Interviewer: The target is a DUF2703 domain-containing protein from Acetoanaerobium.

Target sequence: MFKLIIEWKHLDVDGETCERCSDTGENIVKAINSIESDLDNSNLDIQFIETALNDNEIKESNLILINKIKIEDIIDIKIFDNYCDSCSSLLGKETVCRAVNYNGYSYDEIPIDAIKEAIYKTLGIENKGLKQRSILSNTRTNCSNDSCC

Starting minibinder sequence: PPPSRRRRIYYIVRYFIRRLLRRARAYARRANGGDGNTTVYSYRDFRIAFRARRLLRILLRAELREQ

Co-folded model of the target and the binder:
């Protein structure tokens, strides 16, 4: 049995958060759903921790920790700050929030593929580099003739 | 000028969604733990709480579109 603790830290103003944090939260759900489909979740115990941040803690917003480790310390992504329009609207002042660079592209929200990579690495599973395991139309994988299929 | 009917409905719905989120957090915290500004959820409870937040996002987008 594997225990997976996912913490989502986000700015919270009376139950509201900015769009990038909301998109990150949605991407966490999507990433977990994808992984559960891959792993037949009988051996996976998932706990989710929400940390609601005030405006004095905005530098920690849009942050994922997996088993108490920040995502940028698990996989190769870069953290930077940029202007956050929805955060600025919620707080009534110009605000920057965490954003990420992953595989050479910049995102405001943490992308699904980054979250999945971090979870798999945390669990010690290397299945996304396994020869396009989701699609093996490399023609003749292992069941190349009709007798296998 | 008085607030439009749509704007009044927005504030009513926003109020109720915010109350639901606070109650969901309180129940999850009592059941699973957490303190201060931290709430622990089971995965099932997390998905439910996320849906409430998504409704609030939809409401925010509708308000912005109206200006």
């Amino acid at each position: 049995m594997f225990k997976l603790i996912i913490e989502w830290k986000h700015l919270d103003v009376d139950g509201e958060t900015c769009e990038r944090c909301s998109d990150t939260g949605e991407n966490i759900v999507k990433a977990i759903n994808s992984i559960e489909s891959d792993l037949d979740n009988s051996n996976l115990d998932i706990q989710f921790i929400e940390t609601a941040l005030n405006d004095n803690e905005i530098k920690e917003s849009n942050l994922i920790l997996i088993n108490k480790i920040k995502i940028e310390d698990i996989i190769d992504i870069k953290i930077f700050d940029n202007y956050c329009d929805s955060c600025s609207s919620l707080l009534g002042k110009e605000t920057v929030c965490r954003a990420v660079n992953y595989n050479g592209y910049s995102y405001d929200e943490i992308p699904i593929d980054a979250i999945k990579e971090a979870i798999y690495k945390t669990l010690g599973i290397e299945n996304k580099g396994l020869k396009q395991r989701s699609i093996l139309s490399n023609t003749r994988t292992n069941c190349s003739n009709d007798s296998c299929c | 000028p008085p607030p439009s009917r749509r704007r009044r409905i927005y504030y009513i719905v926003r109020y109720f969604i915010r109350r639901l989120l606070r109650r969901a957090r309180a129940y999850a915290r009592r059941a699973n733990g957490g303190d201060g500004n931290t709430t622990v959820y089971s995965y099932r409870d997390f998905r439910i709480a996320f849906r409430a937040r998504r409704l609030l996002r939809i409401l925010l987008r509708a308000e912005l579109r109206e200006q």

Designer: Every structure and outcome here is computed rather than measured.

Interviewer: What does R53Y do in the binder's second helix?

Designer: Arg53 rests against the target's Trp8 and forms a salt bridge with its Glu50. The edit is predicted to destabilize the complex, so the starting design remains the incumbent, the best so far. The variant has no reliable docked structure. Tyrosine's hydroxyl may fit poorly here, but that is a guess.

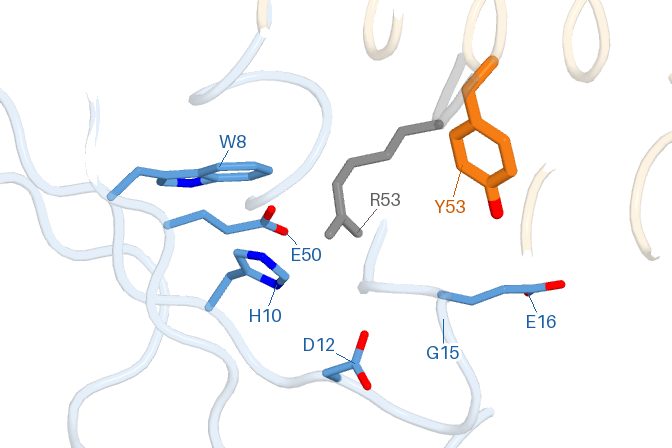
Binder edit R53Y, with the old side chain gray, the new one orange, and target residues including Trp8 and Glu50 blue. In every panel, a dashed line is a polar contact in that particular model; the description keeps to bonds found in a majority of the models.

Interviewer: And L60H, farther along that helix?

Designer: Leu60 has no lasting contact with the target. Predicted stability is about the same, and the incumbent stays. Histidine finds no steady partner either, which probably explains the indifference.

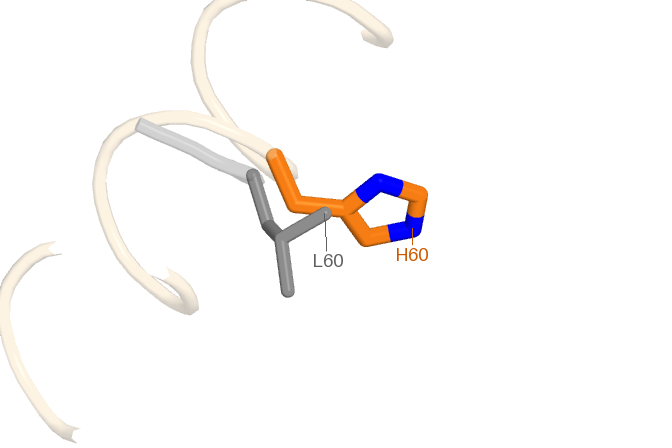
Binder edit L60H, with the old binder overlaid on the new pose and no target residue near enough to draw.

Interviewer: What about F46D?

Designer: Phe46, also in the binder's second helix, lies against target Val29 and Phe48. Aspartate is predicted to destabilize the complex and is dropped. No dependable binding arrangement emerges, plausibly because a short, charged side chain covers those hydrophobic residues poorly and is costly to bury.

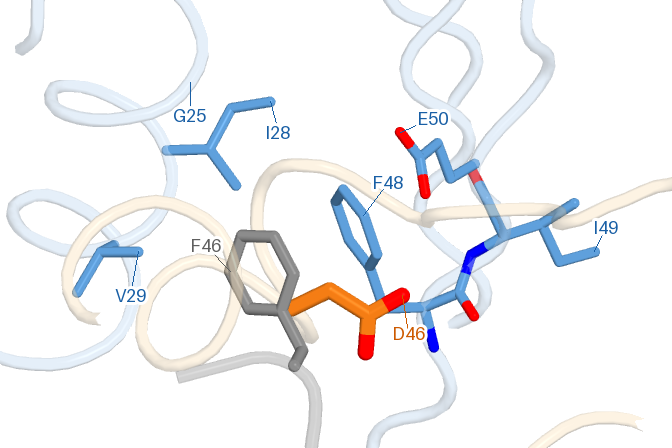
Binder edit F46D, overlaid on the earlier pose, near target Ile28, Val29 and Phe48.

Interviewer: How do F50I and R65A fare together?

Designer: Both lie in the second helix. Phe50 meets Gly25, Glu26 and Val29 on a target helix, while Arg65 has no steady partner. The pair is predicted to stabilize the complex, and this variant becomes the incumbent.

Ile50 keeps those neighbors and adds target Trp8, while Ala65 stays out of contact. Binder Phe46 also reaches Trp8, and binder Arg47 meets Val29. Binder Tyr43 shifts from target Ile46 to Phe48, which loses its packing with binder Tyr41. A smaller hydrophobic residue may let the helix settle better, although neither edit is tested alone.

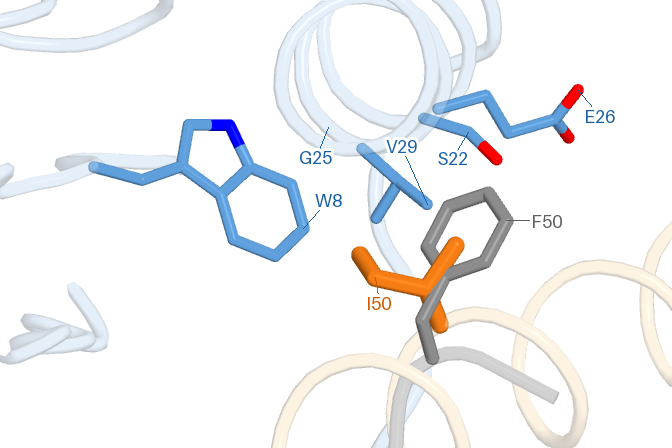
Binder edit F50I beside target Trp8, Gly25, Glu26 and Val29.

Interviewer: What happens with R25E plus R53Y?

Designer: Arg25, in the binder's first helix, and Arg53 both form salt bridges with target Asp12 and Glu50. Arg53 also touches target Trp8 and hydrogen-bonds to the backbone of Gly15. This variant is predicted to destabilize the complex greatly and is discarded. Its placement is uncertain. Glutamate could repel the target's acidic residues, but its share of the effect is unknown.

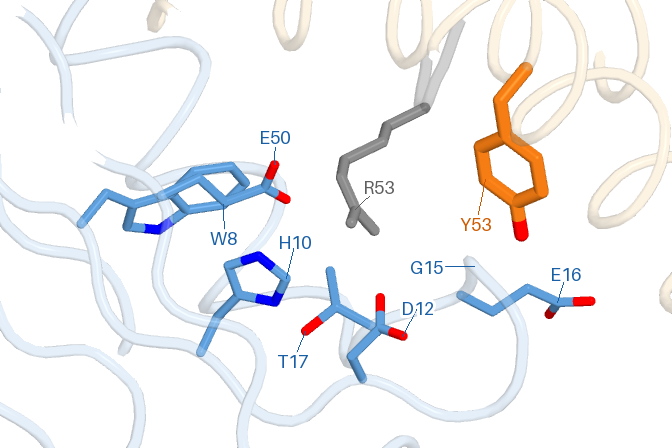
Binder edit R53Y, overlaid on the earlier pose, near target Trp8, Asp12, Gly15 and Glu50.

Interviewer: And R22H with F46Q?

Designer: Binder Arg22, in the first helix, pairs with target Asp14, and Phe46 sits among target Trp8, Ile28, Val29 and Phe48. Strong destabilization is predicted, so the incumbent holds. The variant finds no convincing position. A polar amide in a hydrophobic patch and a lost salt bridge could both contribute.

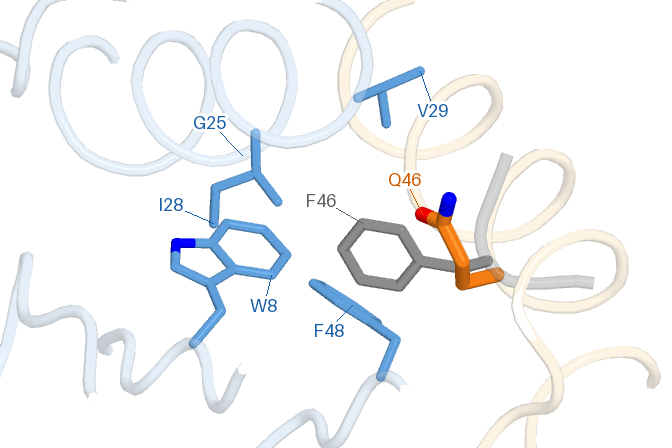
Binder edit F46Q among target Trp8, Ile28, Val29 and Phe48.

Interviewer: What does Y41F do in the binder's strand?

Designer: Tyr41 pairs backbone to backbone with target Phe48, and both touches and hydrogen-bonds to target Glu50. The edit is predicted to destabilize the complex severely and is not kept. No trustworthy contacts are available, but since only the hydroxyl is removed, its bond to Glu50 is the likely missing piece.

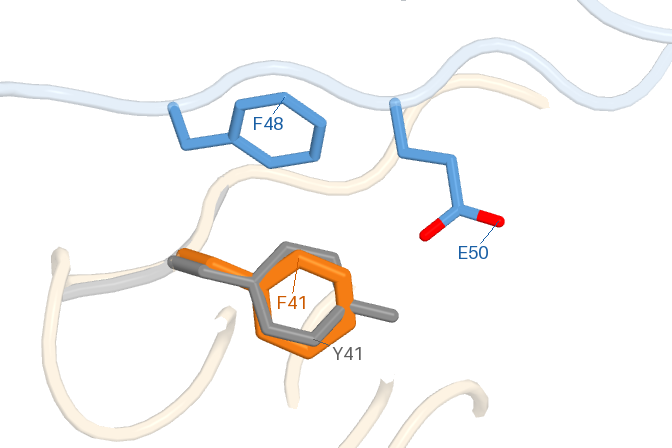
Binder edit Y41F beside target Phe48 and Glu50.

Interviewer: How about R25V?

Designer: Binder Arg25 bridges to target Asp12 and Glu50. Valine is predicted to destabilize the complex, so arginine stays.

Val25 touches only target Gly15. Binder Arg22 and Arg29 gain salt bridges to target Glu16 and Asp12, respectively, while binder Arg14, Arg18 and Leu21 lose contacts along that loop. The rearrangement apparently cannot replace a positive charge at position 25.

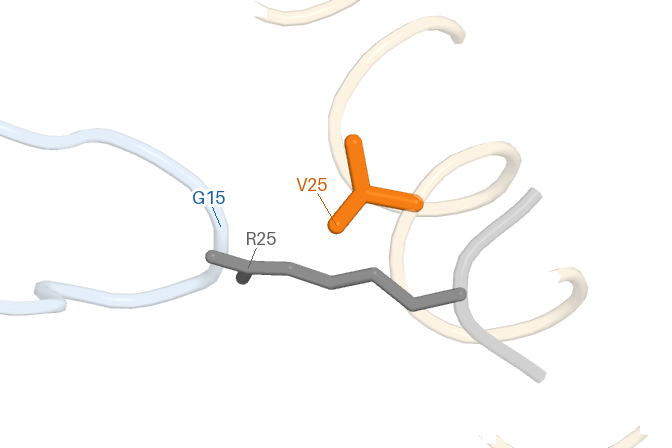
Binder edit R25V near target Gly15, with the old binder overlaid on the new pose.

Interviewer: And V40A?

Designer: Val40, in the binder's strand, leans on target Gln47. The edit is predicted to leave stability essentially unchanged, and the incumbent remains. Alanine only grazes target Gln47, Phe48 and Ile49, while binder Arg14 and Arg18 gain packing against target Glu16. The valine side chain seems to contribute little.

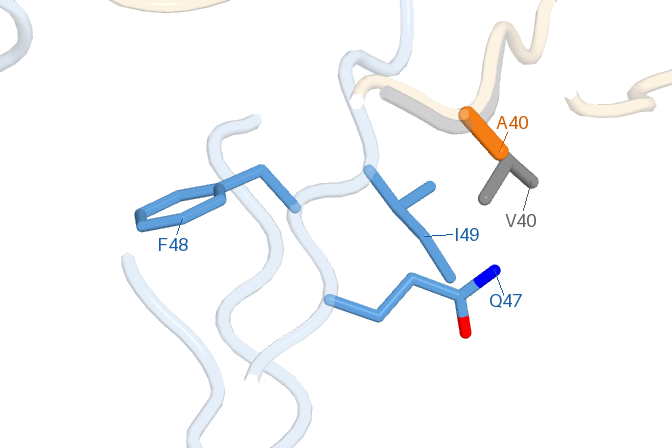
Binder edit V40A beside target Gln47, Phe48 and Ile49.

Interviewer: What comes of I50K?

Designer: Binder Ile50 contacts target Trp8, Gly25, Glu26 and Val29. Lysine is predicted to destabilize the complex and is set aside. It touches the same residues, but binder Arg22, Phe46 and Arg57 lose contact with target Asp14, Ile28 and Ser22, respectively. A charge probably suits this largely nonpolar spot poorly, even with Glu26 nearby.

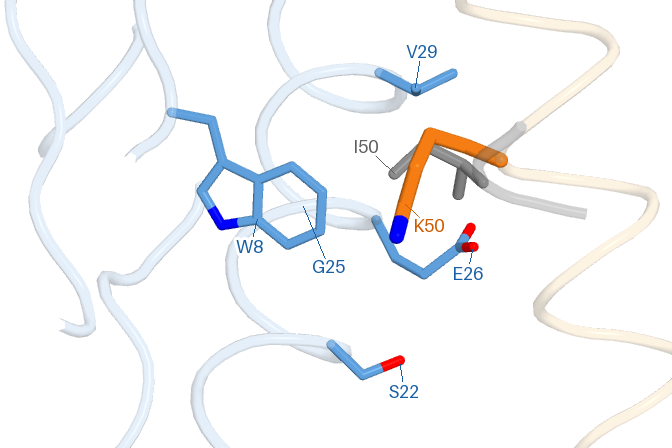
Binder edit I50K among target Trp8, Gly25, Glu26 and Val29.

Interviewer: What about Y43F together with F46S?

Designer: Tyr43, in the binder's second helix, lies against target Ile32 and Phe48 and hydrogen-bonds to Asn33. Phe46 covers the neighboring hydrophobic patch. Together the edits are predicted to destabilize the complex sharply, and neither is retained. The variant cannot be placed with confidence. Small, polar serine may leave the patch uncovered, though the edits' effects cannot be separated.

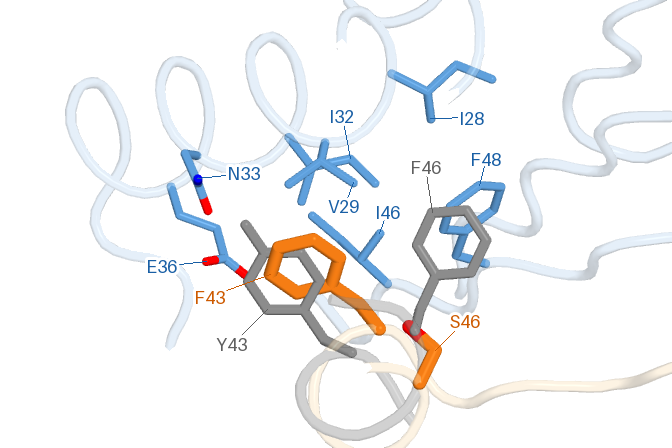
Binder edits Y43F and F46S near target Val29, Ile32, Asn33 and Phe48.

Interviewer: And R14M with F46V?

Designer: Arg14, in the binder's first helix, forms a salt bridge with target Glu16, while Phe46 reaches target Trp8, Ile28, Val29 and Phe48. The prediction is a large destabilization, leaving the incumbent in place. No clear binding mode appears. Valine may be too short despite being hydrophobic, and losing the arginine's charge may matter too.

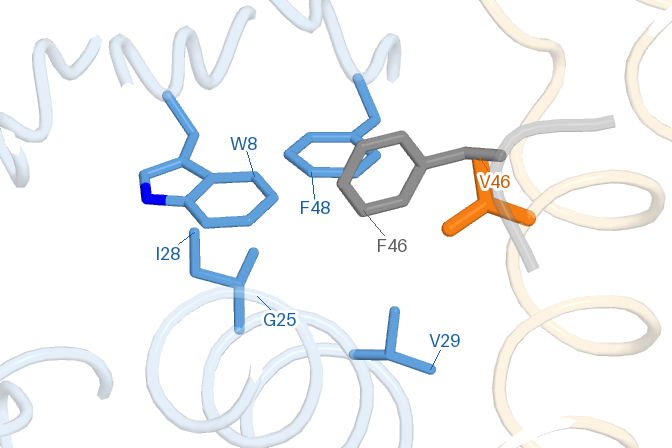
Binder edit F46V among target Trp8, Ile28, Val29 and Phe48.

Interviewer: How do Y43L and F46M do?

Designer: Binder Tyr43 contacts target Ile32, Asn33 and Phe48, beside the patch under Phe46. This pair is predicted to be roughly neutral for the complex and is not carried forward.

Leu43 meets target Ile32 and Ile46, and Met46 meets target Val29, Ile32 and Phe48. Binder Tyr41 regains packing with Phe48, and binder Arg47 bonds to target Asn33 and Glu36. Long, nonpolar methionine may be a passable substitute for phenylalanine, at least alongside leucine.

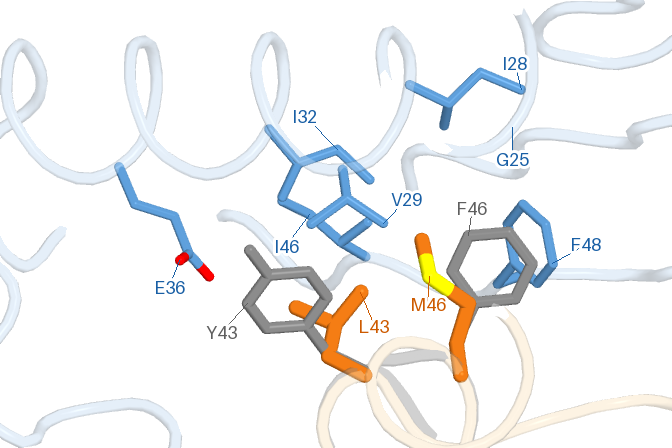
Binder edits Y43L and F46M near target Val29, Ile32, Ile46 and Phe48.

Interviewer: What does R53F do?

Designer: Binder Arg53 touches target Trp8, bridges to Asp12 and Glu50, and bonds to the Gly15 backbone. Phenylalanine is predicted to stabilize the complex, making this variant the incumbent.

The ring lies against target Trp8, His10, Gly15, Thr17 and Glu50. Binder Tyr43 gains packing and a hydrogen bond with target Val29, while binder Arg22 loses its bridge to Asp14. Broad packing apparently outweighs the lost charge pairs. Tyrosine's earlier result may reflect its hydroxyl, although those variants also differ elsewhere.

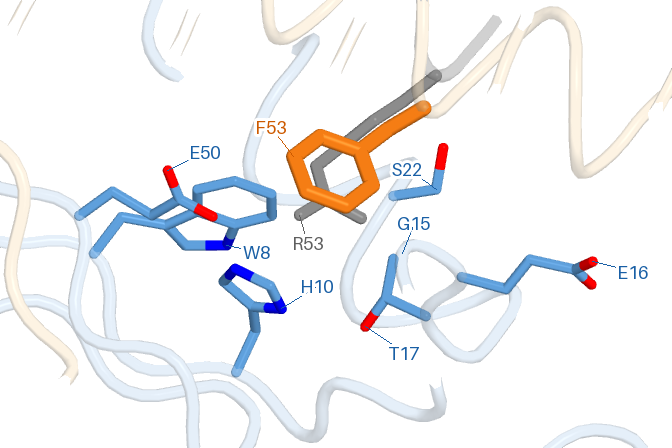
Binder edit R53F among target Trp8, His10, Gly15, Thr17 and Glu50.

Interviewer: And T39S combined with F46Y?

Designer: Thr39, in the binder's strand, shares a backbone hydrogen bond with target Glu50, and Phe46 still occupies its hydrophobic patch. These edits are predicted to destabilize the complex heavily, so both are dropped. The docking is unresolved. Serine can make the same backbone bond, which casts suspicion on burying tyrosine's hydroxyl, but serine might also weaken the strand.

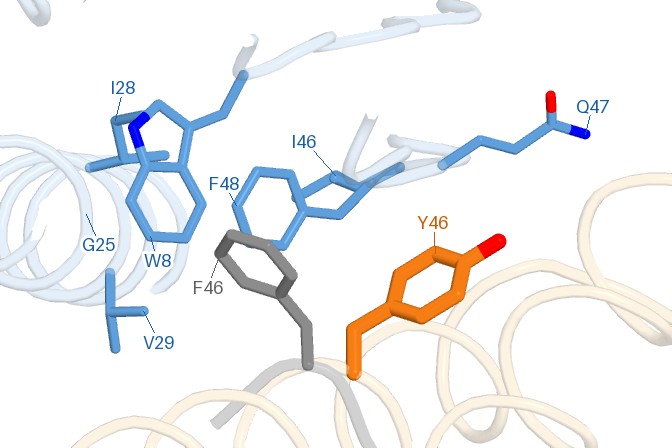
Binder edit F46Y among target Trp8, Ile28, Val29 and Phe48.

Interviewer: What does Y41F do on this incumbent?

Designer: Binder Tyr41 still pairs with the backbone of target Phe48 and bonds to Glu50. Again the edit is predicted to destabilize the complex greatly, and tyrosine stays. With no reliable structure the cause remains an inference, but the repeat strengthens the case for the hydroxyl.

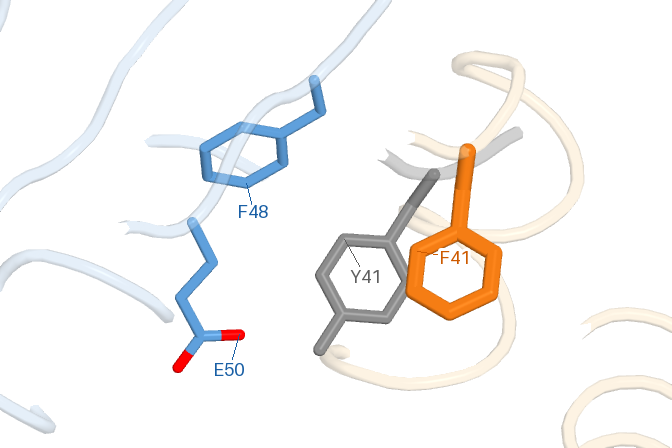
Binder edit Y41F next to target Phe48 and Glu50.

Interviewer: How about Y43L alone?

Designer: Binder Tyr43 rests on target Val29, Ile32 and Phe48, with hydrogen bonds to Asn33 and the Val29 backbone. Leucine is predicted to stabilize the complex and joins the incumbent.

Leu43 keeps Ile32 and Phe48. Binder Arg47 takes over the bond to Asn33, and binder Arg57 gains one to the backbone of target Thr17. A compact hydrophobic residue may suffice here, leaving the polar partner to a neighbor.

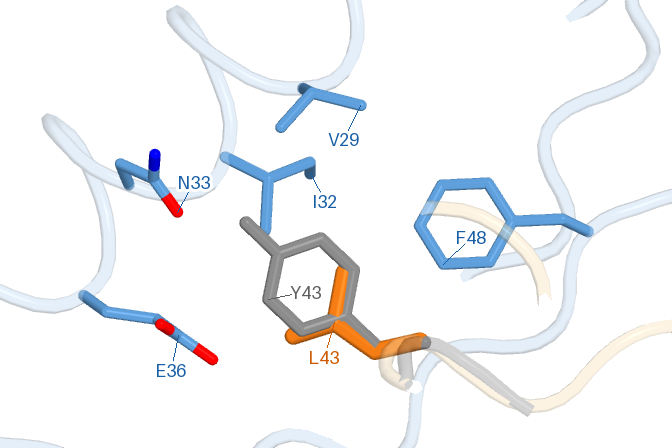
Binder edit Y43L near target Val29, Ile32, Asn33 and Phe48.

Interviewer: And L21I?

Designer: Leu21, in the binder's first helix, sits against target Gly15. The swap is predicted to destabilize the complex, so leucine remains. Isoleucine still touches Gly15, binder Arg22 regains its bridge to target Asp14, and binder Arg57 loses its bond to Thr17. These contacts do not clearly explain the result.

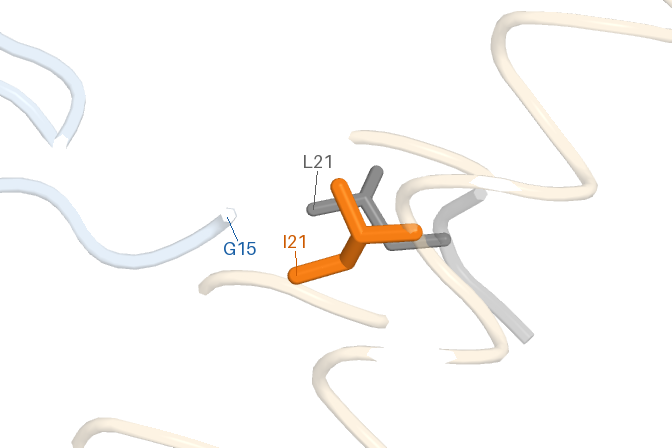
Binder edit L21I beside target Gly15.

Interviewer: Which design is best overall?

Designer: The one carrying Y43L, F50I, R53F and R65A. Together these edits are predicted to stabilize the complex greatly relative to the start, and the interface is modelled with confidence.

Final sequence: PPPSRRRRIYYIVRYFIRRLLRRARAYARRANGGDGNTTVYSLRDFRIAIRAFRLLRILLRAELAEQ

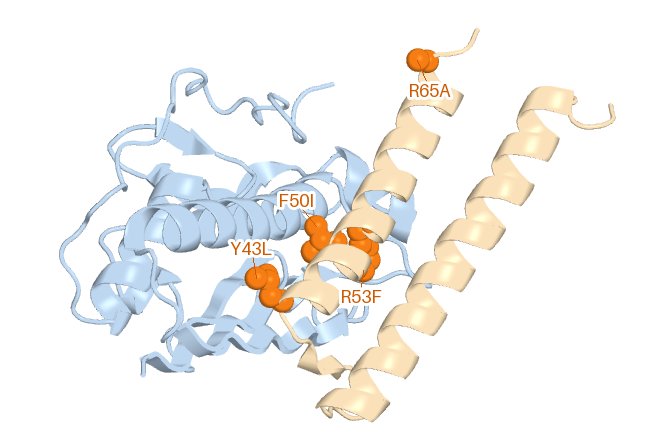
The whole final complex, with the target pale blue, the binder pale orange, and side chains that differ from the start as orange spheres.

Interviewer: What does this target want from a binder?

Designer: The predictions favor a hydrophobic face on the binder's second helix. Leu43 covers target Ile32 and Phe48, while Phe46 fills the patch formed by target Trp8, Ile28, Val29 and Phe48. Ile50 fits between the target's helix and Trp8, and Phe53 lays its ring against target Trp8 and His10. Position 46 appears to need a large nonpolar side chain, with methionine tolerated alongside Leu43.

They also favor a strand in which binder Thr39 and Tyr41 pair with the target's backbone, extended by the loop residue Asn37, with Tyr41 keeping its hydroxyl for target Glu50. Around this core, arginines meet the target's acidic residues. Binder Arg25, bridging to Asp12 and Glu50, has the most direct support. Binder Arg14 and Arg18 pair with target Glu16 and Asp14, and binder Arg57 and Arg61 with target Glu19, though none of these is tested alone.

On the binder, the predictions argue against charge at 46 or 50, phenylalanine at 41, tyrosine at 53, valine at 25 and isoleucine at 21. Small or polar residues at 46 also look unfavorable, mostly on the evidence of paired edits. Positions 40 and 60 seem indifferent to the edits tried.